The target is an archaeal CBS domain-containing protein: MRMDMFFSLLKKVRIREAMKSGVITVGLESTVHEVLKSLTENHVSGLVVVDEFGETWGVISSIDVIAALKDKSVEEINGLTAEDIMTPQAIEIGPEKTLEDAARVMAEKGIHRLVIGHPHEGRRVPVGIITATDIIRELKKEMS

The starting nanobody, numbered sequentially along its chain, is: EVQLVESGGGLVQAGGSLRLSCVASGIIDEDSKLAWYRQPPGNERDWVATIHGKRTRYADSVKGRFTVSRDNAKNTLYLQMNSLEPEDTATYYCWDNYDQIWGQGTLVTVSS

Every structure and every effect on binding described here is a computational prediction, not a measurement.

## Variant 1: H52Y and Y98F

Here H52Y and Y98F are predicted to lower binding. In the starting design, CDR2 residue H52 hydrogen-bonds to target D51 and rests against F53, E55 and W57, while CDR3 residue Y98 lies along target P119, G122 and R123. The variant has no reliable docked structure, so neither substitution can be singled out, and the starting design remains the incumbent.

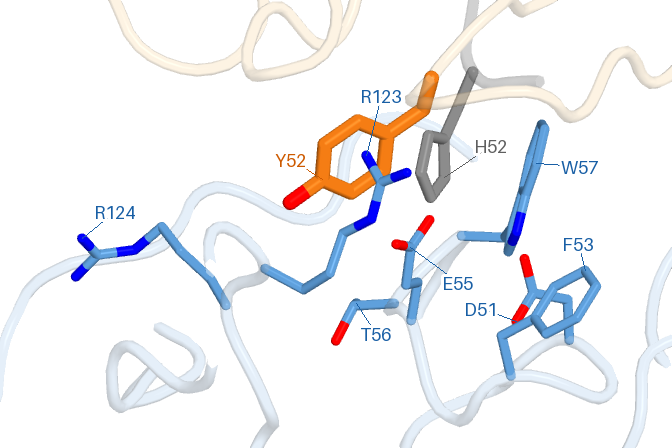
H52Y near target D51, F53, E55 and W57, with the old side chain gray, the new one orange and target residues blue. The close-ups each come from a single predicted structure, whose polar contacts are dashed; the text follows the consensus of the predictions, so the two can differ.

## Variant 2: K33A and R57I

The pair K33A and R57I is flagged as probably looser in predicted binding than the incumbent. Binder K33, in CDR1, forms a salt bridge with target E92, and binder R57, in CDR2, forms one with target E83. Removing these charges together leaves the placement uncertain and their separate costs unknown.

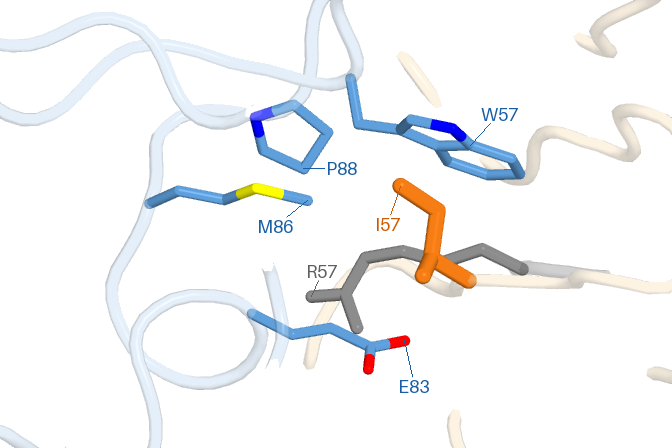
R57I near target W57, E83, M86 and P88.

## Variant 3: N97W

N97W is expected to make a worse binder. In CDR3, N97 hydrogen-bonds to target E92 and, through its backbone, to target R124. The variant cannot be placed with confidence, plausibly because an indole is too bulky for this small polar site.

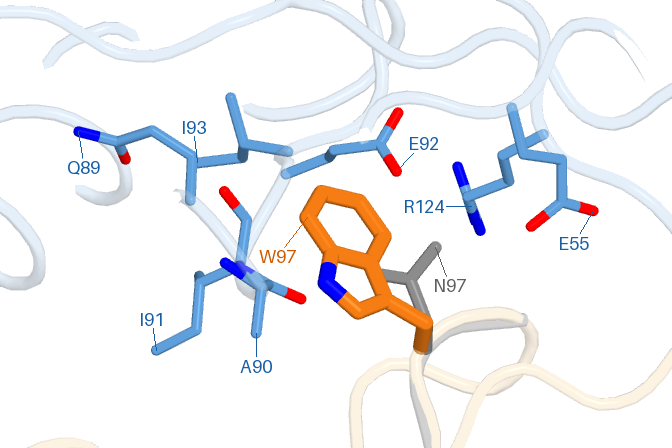
N97W, laid onto the earlier design's pose, near target E92 and R124.

## Variant 4: K33R, G53D, Y98N and Q100L

Here K33R, G53D, Y98N and Q100L together reduce predicted binding. The set alters the binder's salt bridge to target E92, adds charge beside target F53, removes the ring lying on target P119, and takes away the CDR3 amide that bonds to the E92 backbone. No dependable arrangement emerges to distinguish these effects.

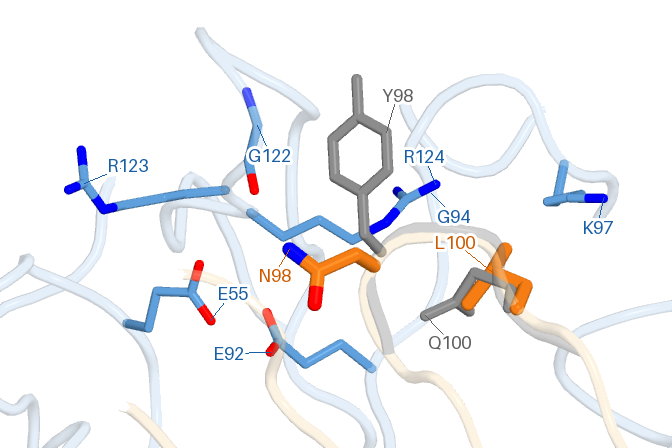
Q100L and Y98N, laid onto the earlier design's pose, near target E92, G122, R123 and R124.

## Variant 5: Y98L

Y98L is probably indistinguishable from the incumbent in predicted binding. Leucine loses contact with target P119 but keeps G122, R123 and the backbone hydrogen bond to R124. An aromatic ring therefore seems dispensable in this background, though with no gain the tyrosine stays.

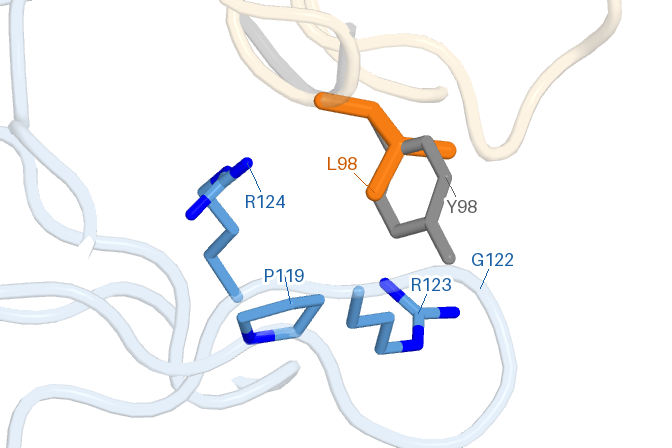
Y98L near target P119, G122, R123 and R124.

## Variant 6: T50I, H52R, R55M and Q100H

Combining T50I, H52R, R55M and Q100H gives what is predicted to be a poorer binder. Binder T50, H52 and R55 gather around target W57, and R55 also pairs with target E52, which methionine cannot do. Binder Q100 lies against target R124. With no trustworthy structure for the variant, the cause remains unresolved.

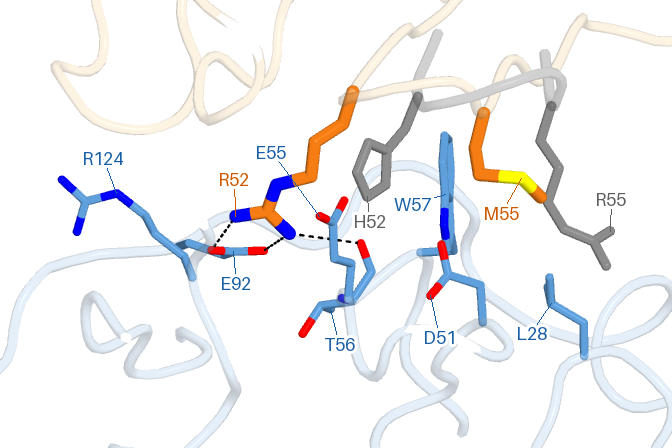
H52R and R55M near target L28, D51, E55 and W57.

## Variant 7: N97D

Here N97D lowers computed binding, and the docking becomes uncertain. Aspartate keeps the size of asparagine but replaces a hydrogen-bond donor with a negative charge facing target E92. Together with N97W, this suggests that the site needs a side chain both compact and able to donate.

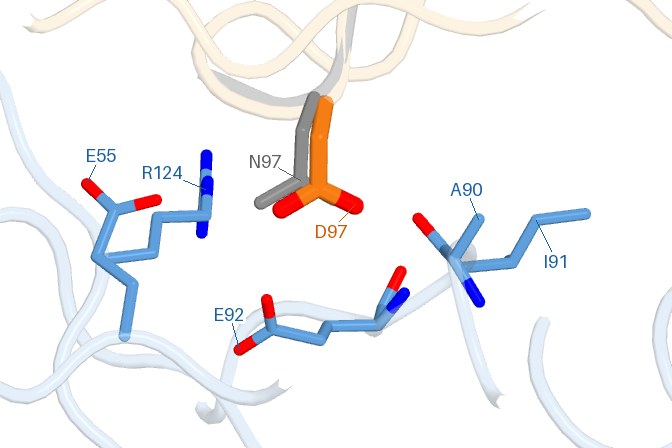
N97D, laid onto the earlier design's pose, near target E92 and R124.

## Variant 8: D31R and G53D

D31R with G53D is predicted to bind more tightly than the incumbent. Both original residues only graze the target. R31, in CDR1, now hydrogen-bonds to the backbone of target E121, while D53, in CDR2, meets target F53 and forms a salt bridge with R123. Binder H52 also gains hydrogen bonds to target E55 and R123.

These links apparently outweigh the like charges that R31 meets at target R123 and D53 at target D51. The pair is carried forward, with the credit undivided.

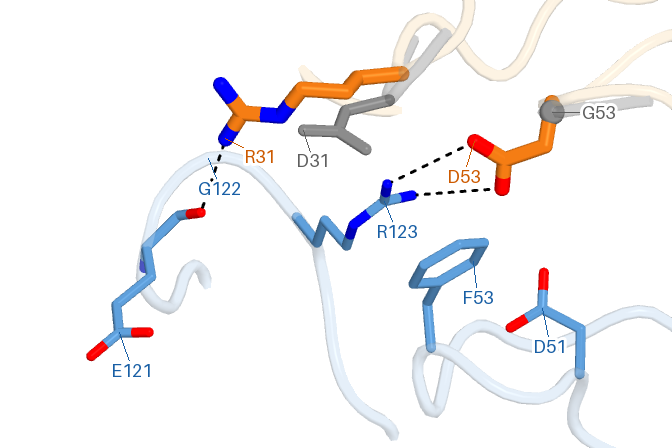
D31R and G53D near target D51, F53, E121 and R123.

## Variant 9: R57L

R57L is expected to make a better binder and joins the incumbent. Leucine gives up the salt bridge to target E83 while still lying against E83 and W57. Elsewhere, binder K33, H52 and W95 gain contact with target A90, F53 and I91, respectively, though some polar links disappear, including the bridge from binder D53 to target R123. Nonpolar fit beside the target's tryptophan may matter more here than charge pairing.

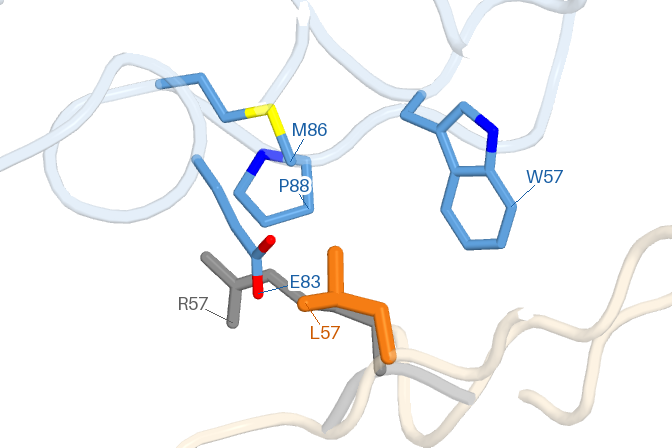
R57L near target W57, E83, M86 and P88.

## Variant 10: T56G and Y98M

Here T56G and Y98M weaken predicted binding and are dropped. Binder position 56, in CDR2, loses its faint contact with target W57, methionine misses target P119, and binder W95 loses its hydrogen bond to the target A90 backbone. Since Y98L also missed P119 without penalty, that loss is a doubtful explanation. Glycine may loosen the loop, but it is not tested alone.

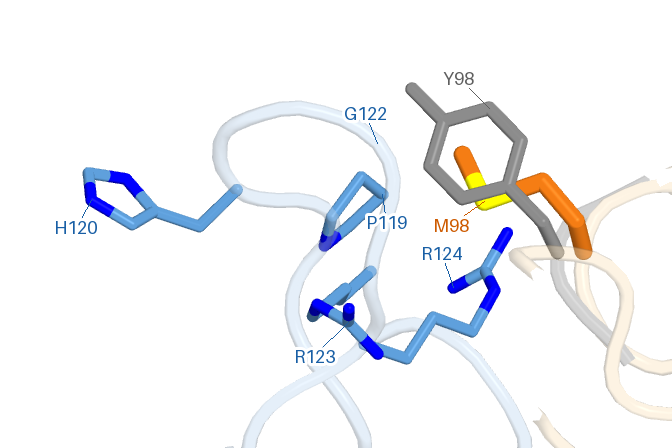
Y98M near target P119, G122, R123 and R124.

## Variant 11: K33R, A35V, I51N and D53K

The set K33R, A35V, I51N and D53K is flagged as far looser than the incumbent in the prediction. Binder K33 fits among target E55, T56, A90 and E92, whereas A35 and I51 only brush target A90 and W57. No credible complex results. A bulkier cation at 33 or the charge reversal near target R123 could be responsible, as could disturbance of the nanobody's own fold.

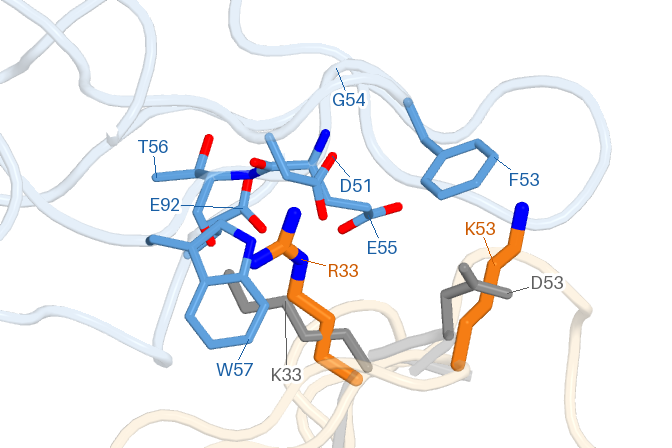
K33R and D53K, laid onto the earlier design's pose, near target D51, F53, E55 and E92.

## Variant 12: L57V

L57V is predicted to make a much worse binder. Valine still touches target W57 but no longer reaches E83. Binder W47 and T50 pick up target Q89, while binder K33 and W95 lose their links to target A90. The shorter, beta-branched side chain seems to let the interface shift, suggesting that hydrophobicity needs sufficient reach here.

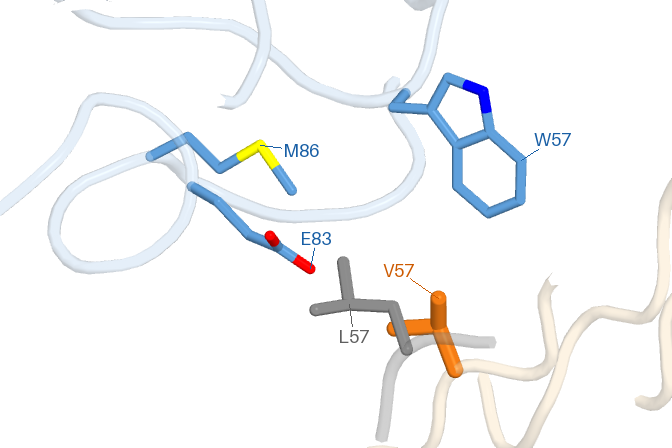
L57V near target W57, E83 and M86.

## Variant 13: Y98F

Here Y98F, now on its own, lowers predicted binding. Phenylalanine retains the contacts with target P119, G122 and R123 and the backbone bond to R124. Binder R31 comes close to the like-charged target R123, but the contacts do not clearly explain the loss, especially as leucine, also lacking a hydroxyl, was tolerated earlier.

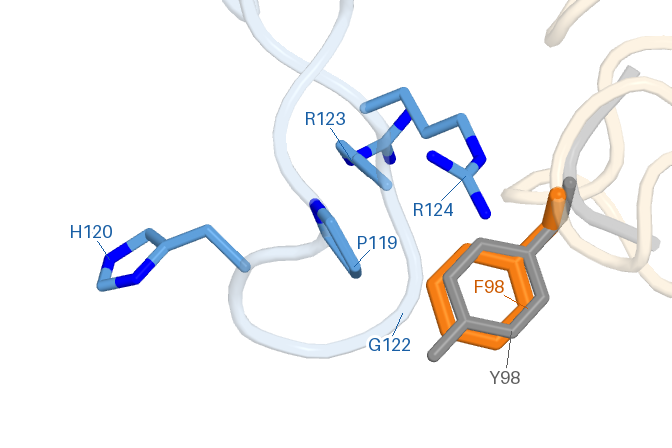
Y98F near target P119, G122, R123 and R124.

## Variant 14: K33L

K33L is expected to bind far more loosely than the incumbent. Leucine can supply neither the salt bridge to target E92 nor the hydrogen bond to the target T56 backbone, and the variant finds no convincing placement. This isolated substitution points to the lysine as an anchor.

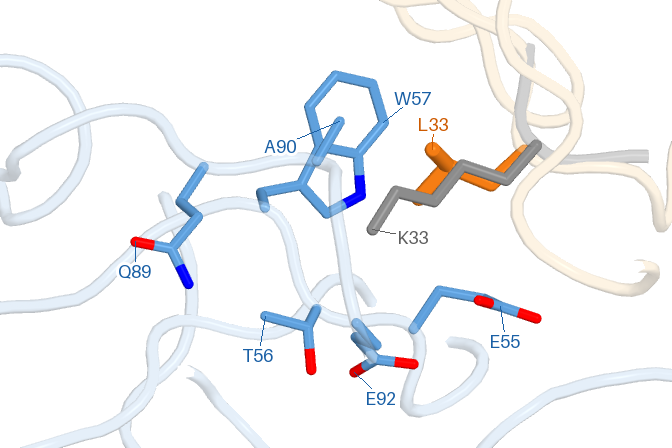
K33L near target E55, T56, A90 and E92.

## Variant 15: Q100L

Q100L yields a weaker predicted binder. Leucine touches target E92, I93 and R124 but cannot keep the glutamine's hydrogen bond to the E92 backbone. Binder N97 loses its own bond to that backbone, and binder R55 its salt bridge to target E29. Added nonpolar contact appears a poor exchange for polar pairing along this strand.

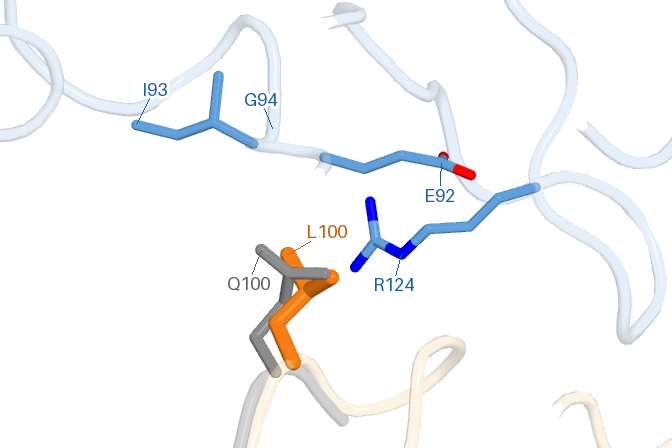
Q100L near target E92, I93 and R124.

## Variant 16: E30D, S32A, H52S and K54D

Here E30D, S32A, H52S and K54D raise predicted binding and are all retained. Binder positions 30, 32 and 54 have no persistent target contact before or after. Serine at 52 keeps target W57 but gives up D51, F53 and E55, while binder D29 gains target G122. The contacts do not readily account for the improvement, which may reflect a change in loop shape.

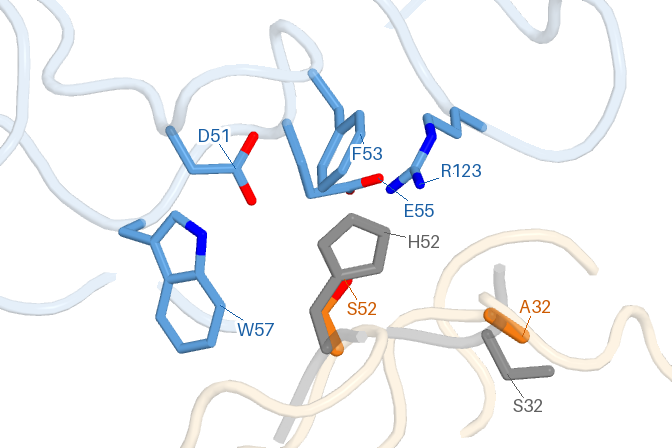
H52S and S32A near target D51, F53, E55, W57 and R123.

## The resulting design

Variant 16 is the best overall, with a confidently modelled interface and far better predicted binding than the start. It carries E30D, D31R, S32A, H52S, G53D, K54D and R57L.

Its sequence is: EVQLVESGGGLVQAGGSLRLSCVASGIIDDRAKLAWYRQPPGNERDWVATISDDRTLYADSVKGRFTVSRDNAKNTLYLQMNSLEPEDTATYYCWDNYDQIWGQGTLVTVSS

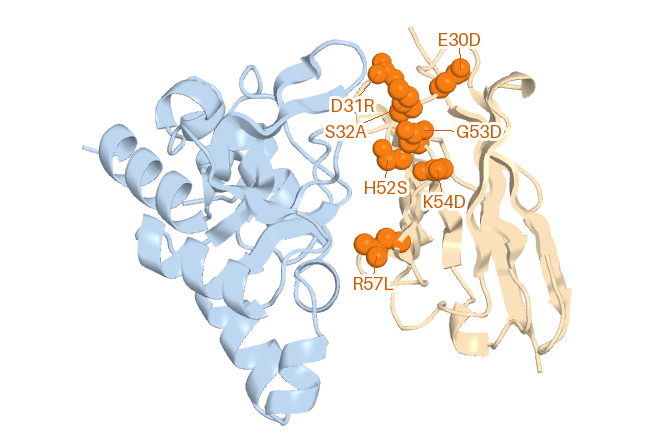
The final complex, with the target pale blue, the binder pale orange and side chains that differ from the start as orange spheres.

## What this target wants from a binder

The predictions favor a polar center around target E92. Binder K33 pairs with target E92 and E55, while N97 and Q100 offer neutral amides to the E92 backbone. Leucine at 33 or 100, and tryptophan or aspartate at 97, are best avoided.

Around target W57, they favor leucine at binder position 57 over arginine and especially valine. Binder T50, S52 and R55 complete this patch, with R55 also pairing with target E29 and E52. Nearby, binder Y37, W47, W95 and W102 cover target P88, A90 and I91, though none of them is varied.

Along the target loop from P119 to R124, tyrosine at binder position 98 is preferred to phenylalanine, and leucine is tolerated in the starting background. Binder R31 and D53 reach target E121 and R123, but their benefit is supported only as a pair, just as that of D30, A32, S52 and D54 is supported only as a group.